Interviewer: The target is a DUF4844 domain-containing protein from the Acinetobacter calcoaceticus/baumannii complex: MCIRDRLYTGVQNSALRMSLNQKVADAAQAFIALYQQKNEPTKAELLQVLAHGIGQIDPDTLDTEDREQVATTFESFLDIVGLESSEGILNKWVYGEEIGKLLEQDKH

The starting nanobody, numbered sequentially rather than by an antibody scheme, is: EVQLVESGGGLVQAGGSLGLSCSASGLTSPPVIMGWYRQAPGKQREFVARILYFGDKDYADTVKGRFTISRDNAKNTVYLQMNSLKPEDTAVYYCSSLLRSGNRYWGQGTLVTVSS

Backbone model:
């Protein structure tokens, strides 16, 4: 059983998990609403919903492992709507400004 | 101890296909970037492809449309599917992993030979 399947012992940890679950649910509803308006949303429209949804979660309230798990949950929306990539949205949200430094280092 | 182990190299005729894989073990954290580089005899090592943890990909212009990179984060494994191979693709292919810390690790390489 992984650590993410257990409740934290503190009330703040439980409240954080509830807040995260609500924001994931809000993002799911935003995708549903888009499909109710349009039969075939464009890639740009779908990515905009993704970016807005994960953007409601402050990454600075989470350690990196928790950010990775949140982003993995949002990544499942890509599979559902048939997109191959978040085009940088998820990587930037998880790793922040450091992603640019790592990409520059990787070139060399 | 960190080890990156490439596999899948070999001899293939021009126009053919070959799949490479690389498994990383002993890492202190998951790699943010995994990638492939290659070095032909007498030439400098060159970038081939890289993939970020959440799937963003970059390719060298010389391989775009022919090569596809992918990764399995649960296994810390990166793959390179090489199609429409040319003699110019002949090289030792090296797997690379770059961690959040900035630490970079390399595999020992796997030889790909493309005959005309």

Designer: The structures and binding effects are all predictions, not measurements, and may be mistaken.

Interviewer: Tell me if F54S compromises binding.

Designer: Yes, predicted binding suffers badly. In the binder's CDR2, Phe54 rests against target Glu68, Ala71, Leu90, Asn91, Val94 and Tyr95. Serine is probably too small and polar for this largely hydrophobic patch, and the mutant cannot be placed reliably on the target.

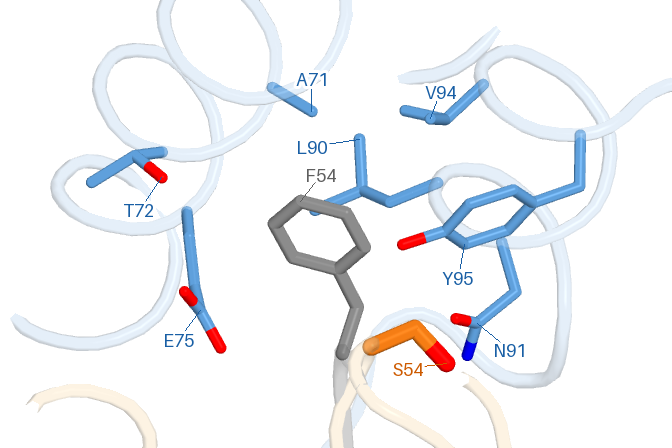
F54S is overlaid on the earlier pose, with the old side chain gray, the new one orange, and target residues including Ala71, Leu90 and Val94 blue. Here and below, any dashes link polar atoms that lie close in one sampled model; the text goes by what most predictions agree on, which may be fewer bonds.

Interviewer: Would Y53T strengthen the binder's grip?

Designer: Yes, it strengthens modelled binding. Tyr53 in CDR2 leans on target Tyr95, whereas threonine hydrogen-bonds to target Asn91. Binder Asp56 also gains contacts with target Ser85 and Ser86, so the smaller residue may let the loop settle better, although CDR1 loses packing against target Leu102. This becomes the parent sequence.

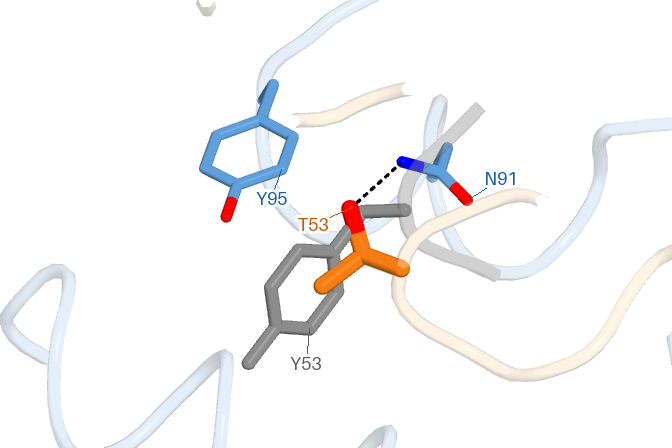
Y53T is shown with target Asn91 and Tyr95.

Interviewer: Does R104Y give the target a stronger partner than that parent sequence?

Designer: No, a much weaker one is predicted. Arg104 in CDR3 forms a salt bridge with target Asp106. Tyrosine still touches and hydrogen-bonds to that aspartate, which suggests that a neutral contact cannot replace the positive charge.

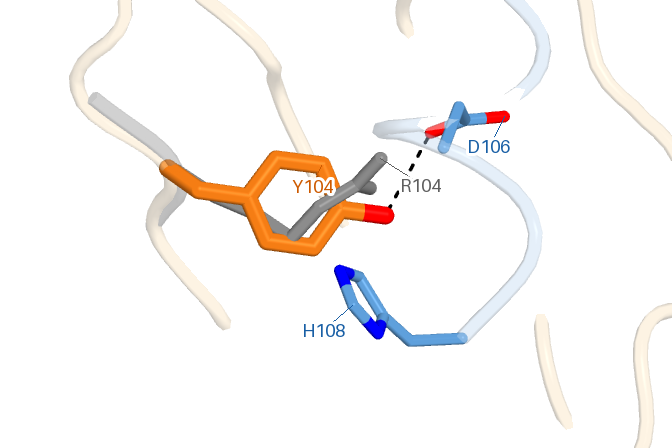
R104Y is shown near target Asp106 and His108, with the old binder overlaid on the new pose.

Interviewer: Does F54Q make the association less stable?

Designer: Yes, far less stable in the prediction, with no dependable binding orientation. Glutamine is longer than serine, but its polar amide seems a poor substitute for a ring against target Ala71, Leu90 and Val94.

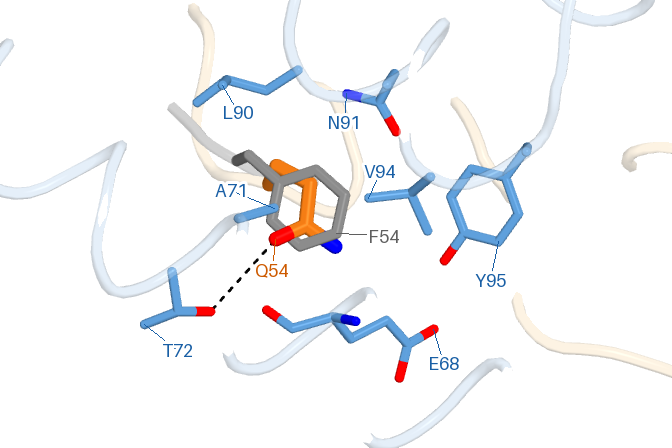
F54Q appears with target residues including Ala71, Leu90 and Val94.

Interviewer: With F54M, would you call the result a stronger or weaker binder?

Designer: Much weaker, as modelled. Methionine keeps most of phenylalanine's contacts but loses target Tyr95, and binder Thr53 trades its bond to target Asn91 for packing against that tyrosine. Hydrophobicity alone appears insufficient; the ring's flat, rigid shape may matter.

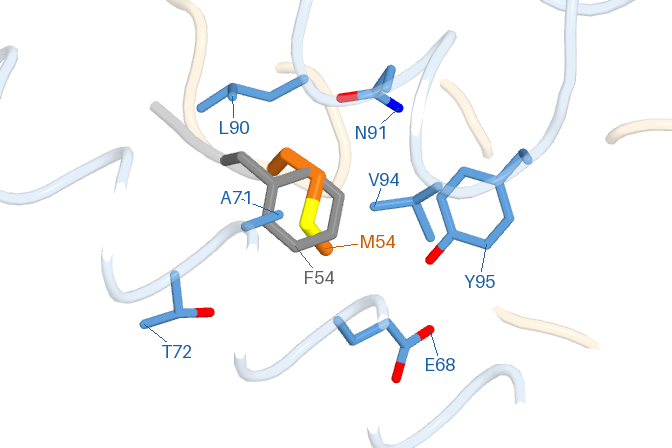
F54M is drawn among target residues including Leu90, Asn91 and Tyr95.

Interviewer: Tell me if L52V compromises binding.

Designer: Yes, binding is predicted to weaken. Leu52 in CDR2 touches target Asn91 and Leu103, while valine keeps only Leu103. The shorter side chain probably cannot span the gap between them.

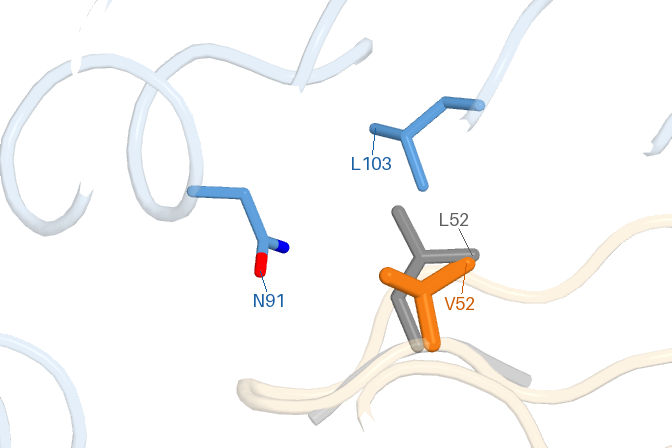
L52V is shown with target Asn91 and Leu103.

Interviewer: Would L52Y tighten the grip?

Designer: No, it greatly weakens the modelled grip. Tyrosine meets target Ile99 instead of Asn91 and Leu103, the binder shifts, and its Thr53 loses the bond to target Asn91. The ring may be too bulky for the space leucine occupies.

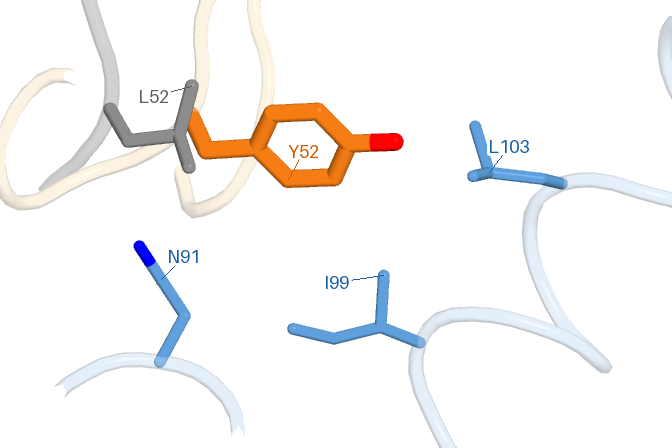
L52Y appears beside target Asn91, Ile99 and Leu103.

Interviewer: Could F54Y give the target a stronger partner?

Designer: No, the prediction is a roughly equivalent one. Tyrosine retains packing against target Ala71, Leu90, Asn91 and Val94, though not Glu68 or Tyr95. That supports the idea that an aromatic ring is what counts here. The parent sequence keeps phenylalanine.

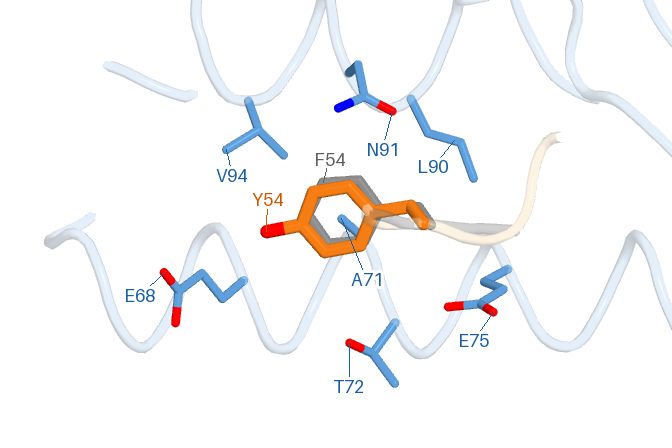
F54Y is shown with target residues including Ala71, Leu90, Asn91 and Val94.

Interviewer: Does Y59A destabilize the association?

Designer: Yes, computed stability falls sharply. Binder Tyr59 only grazes target Glu84, and alanine makes no lasting contact, so direct contacts don't explain the size of the loss. Nearby binder Thr53 and Asp56 both lose interactions, hinting that tyrosine supports the shape of CDR2.

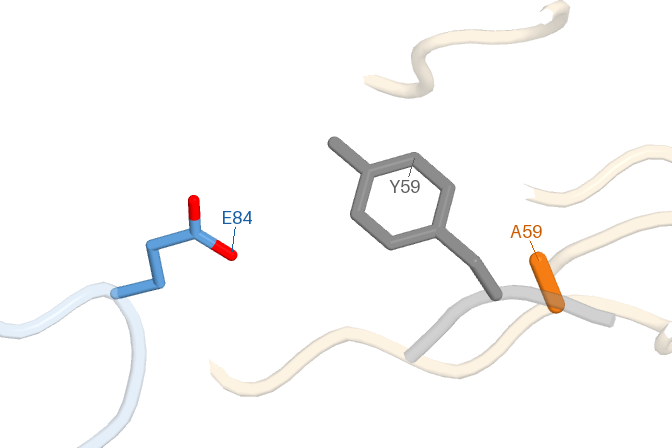
Y59A is drawn with target Glu84.

Interviewer: Would R50Y make a stronger or weaker binder?

Designer: A much weaker one, by prediction. Arg50 in CDR2 hydrogen-bonds to the backbone of target Leu103. Tyrosine instead lies against target Leu103 and Lys107, and binder Thr53 loses its bond to target Asn91. The new packing apparently fails to repay those losses.

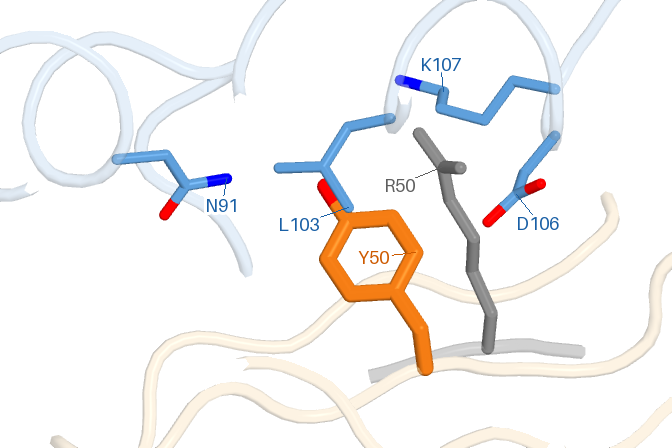
R50Y appears with target Asn91, Leu103, Asp106 and Lys107.

Interviewer: Tell me if P30S/G55R compromises binding.

Designer: It doesn't; it strengthens predicted binding. Position 30 in CDR1 has no persistent target contact before or after. In CDR2, Gly55 hardly reaches the target, but arginine lies along target Glu75, Leu78 and Ser85 and forms salt bridges with Glu75 and Asp79. Charge pairing is a plausible explanation, though this mutant cannot separate the two mutations. Both enter the parent sequence.

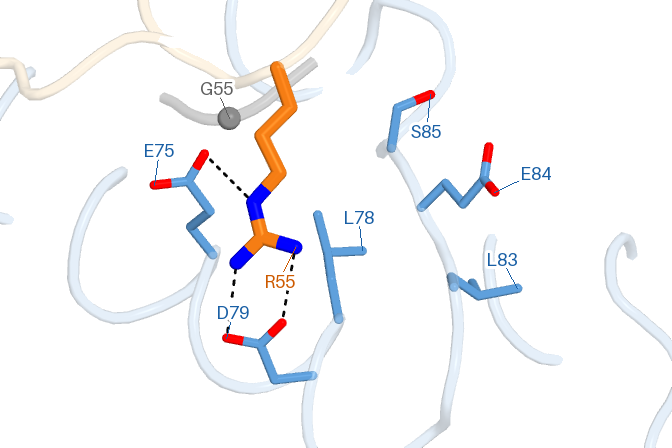
G55R is shown with target residues including Glu75, Leu78, Asp79 and Ser85.

Interviewer: Would R100L strengthen the hold on the target?

Designer: Yes, a stronger hold is expected. Arg100 in CDR3 touches target Thr64 and Tyr95 and forms a salt bridge with Glu98. Leucine keeps only the Tyr95 contact, so the contacts alone don't explain the gain. Perhaps a nonpolar side chain suits that ring and costs less to pull out of water. The parent sequence now carries Leu100.

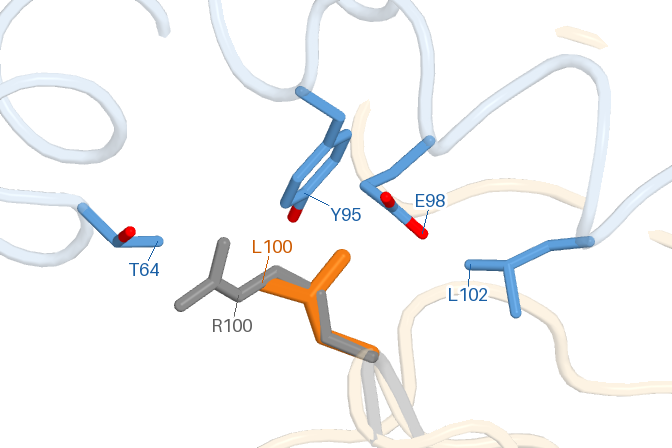
R100L is drawn with target Thr64, Tyr95, Glu98 and Leu102.

Interviewer: Does F54N make the complex less stable?

Designer: Yes, the modelled complex is much less stable. Asparagine touches target Leu90 and hydrogen-bonds to Asn91, but gives up Glu68, Ala71, Glu75 and Val94. A small polar group seems unable to make up for the surface the ring covers.

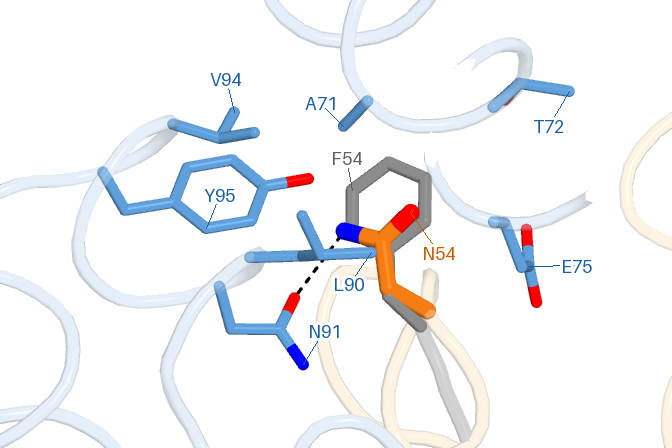
F54N appears among target residues including Ala71, Leu90, Asn91 and Val94.

Interviewer: With L100V, is the binder stronger or weaker?

Designer: Weaker, according to the prediction. Binder Leu100 sits against target Tyr95, whereas valine merely brushes Tyr95 and Leu102. Both side chains are hydrophobic, so the difference is probably reach.

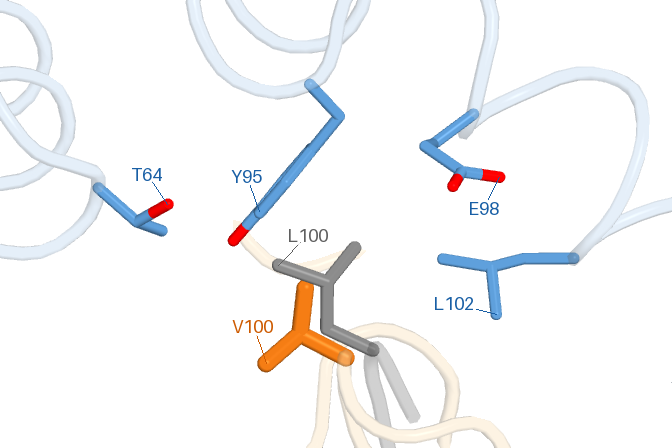
L100V is shown with target Thr64, Tyr95, Glu98 and Leu102.

Interviewer: Tell me if R55G compromises binding.

Designer: Yes, predicted binding drops steeply. Restoring glycine removes the salt bridges to target Glu75 and Asp79 and leaves only glancing contacts. Because binder Ser30 stays in place, this mutant isolates Arg55 as an important contributor, likely through its match to that acidic patch.

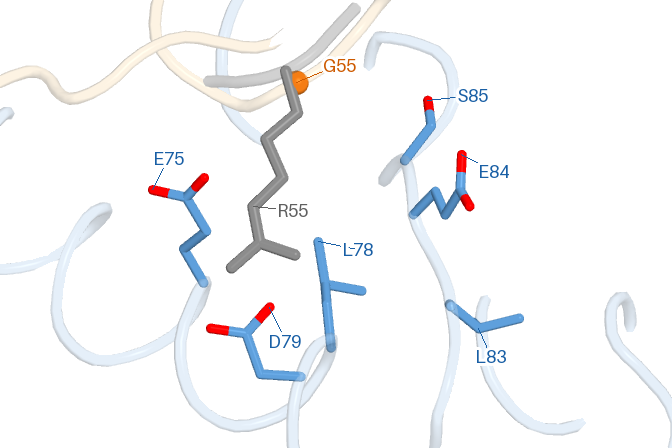
R55G is drawn with target residues including Glu75, Asp79 and Ser85.

Interviewer: Would D56S improve the grip?

Designer: No, the computed grip is far weaker. Asp56 in CDR2 hydrogen-bonds to the target's loop backbone at Glu87 and Gly88, and to Asn91. Serine keeps the Gly88 and Asn91 bonds but loses Glu87, while binder Phe54 loses its backbone bond to target Asn91. A hydroxyl probably cannot hold the network that a branched carboxylate does.

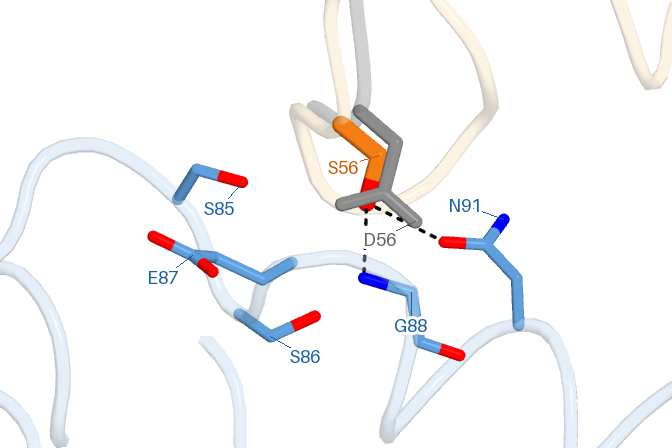
D56S appears beside target Ser85, Ser86, Glu87, Gly88 and Asn91.

Interviewer: Does D56Q offer the target a stronger partner than the parent sequence?

Designer: No, a far weaker one is expected. Glutamine still touches target Glu87 and bonds to Gly88, but loses the hydrogen bonds to the Glu87 backbone and Asn91. Together with serine, this suggests that the site depends on aspartate's particular length and charge.

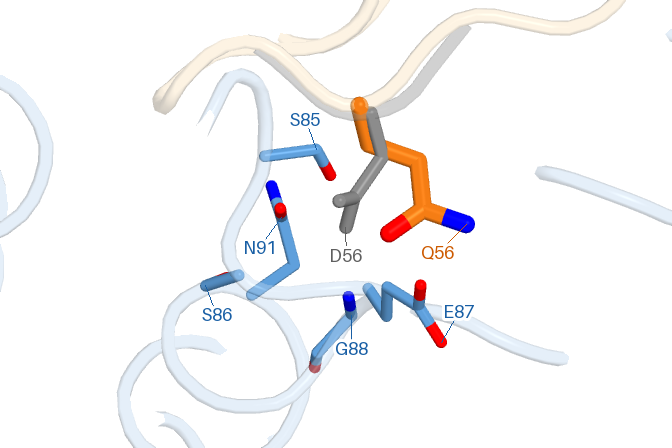
D56Q is shown with target Ser85, Ser86, Glu87, Gly88 and Asn91.

Interviewer: On the current parent sequence, does R50Y make the association less stable?

Designer: No, predicted stability is about the same. Here binder Arg50 bonds to the backbone of target Leu103 and pairs with Asp106, but also sits near the target's positive Lys107. Tyrosine simply rests against Leu103, so relief from repulsion may offset the lost bonds. The same mutation is very costly in the earlier parent sequence, so its effect seems to depend on the rest of the binder. Arg50 stays.

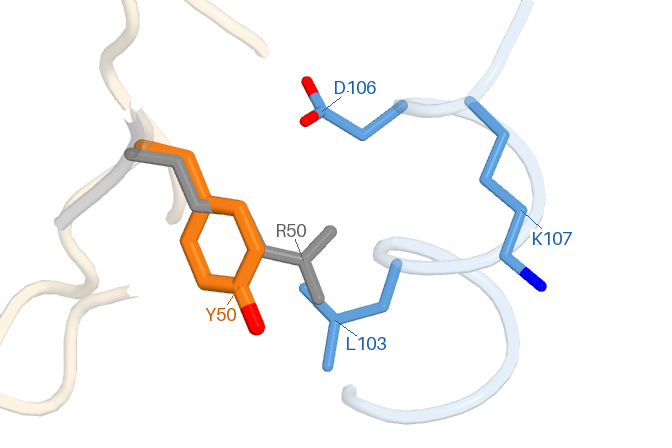
R50Y is drawn with target Leu103, Asp106 and Lys107.

Interviewer: Would you call the V32S mutant stronger or weaker?

Designer: Much weaker, as computed. Val32 in CDR1 nestles against target Tyr95 and Leu102, while serine only skims these and Ile99. A small polar residue probably leaves this hydrophobic helix face poorly covered.

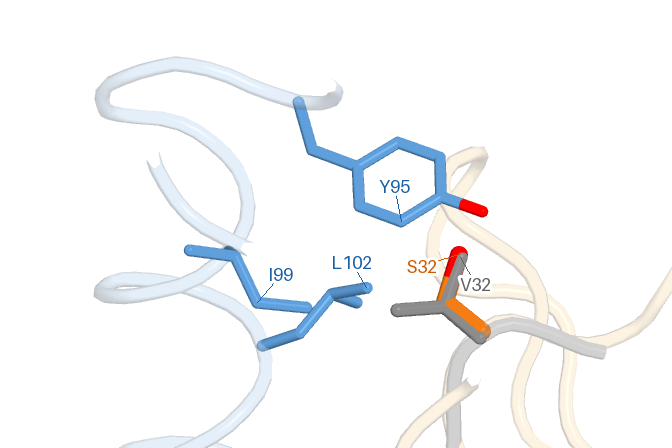
V32S appears with target Tyr95, Ile99 and Leu102.

Interviewer: Which design comes out best overall?

Designer: The one carrying P30S/Y53T/G55R/R100L. It is predicted to bind far better than the starting nanobody, with a confidently modelled interface. Its sequence is: EVQLVESGGGLVQAGGSLGLSCSASGLTSSPVIMGWYRQAPGKQREFVARILTFRDKDYADTVKGRFTISRDNAKNTVYLQMNSLKPEDTAVYYCSSLLLSGNRYWGQGTLVTVSS

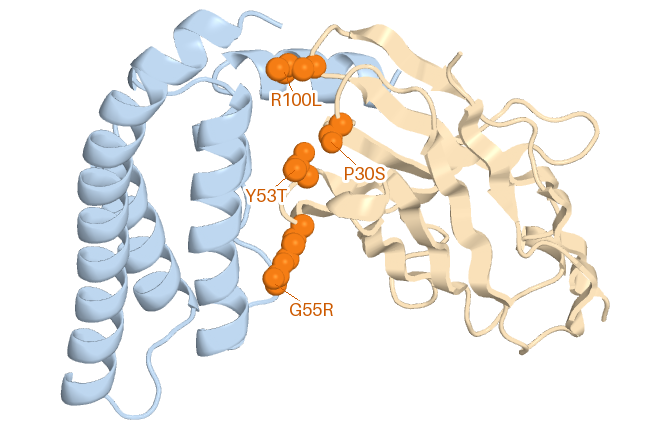
The whole final complex is shown with the target pale blue, the binder pale orange, and side chains that differ from the start as orange spheres.

Interviewer: What does this target want from a binder?

Designer: The predictions favor an interface centered on CDR2. Binder position 54 needs an aromatic ring, phenylalanine or tyrosine, against target Ala71, Leu90 and Val94. Beside it, binder Arg55 pairs with target Glu75 and Asp79, and binder Asp56 holds the target backbone at Glu87 and Gly88. Leucine is preferred at binder position 52, and threonine over tyrosine at 53.

Around target Tyr95 and Leu102, they favor hydrophobic binder side chains with enough reach: valine at 32 and leucine at 100. Binder Arg104 supplies a positive charge for target Asp106, and binder Tyr59 is worth keeping despite its scant contact. Arginine is the safer choice at binder position 50, while any benefit from Ser30 remains unproven.

In the binder, they disfavor nonaromatic residues at 54, shortening 52 or 100, a bulky ring at 52, serine at 32, and removing the charge at 55, 56 or 104.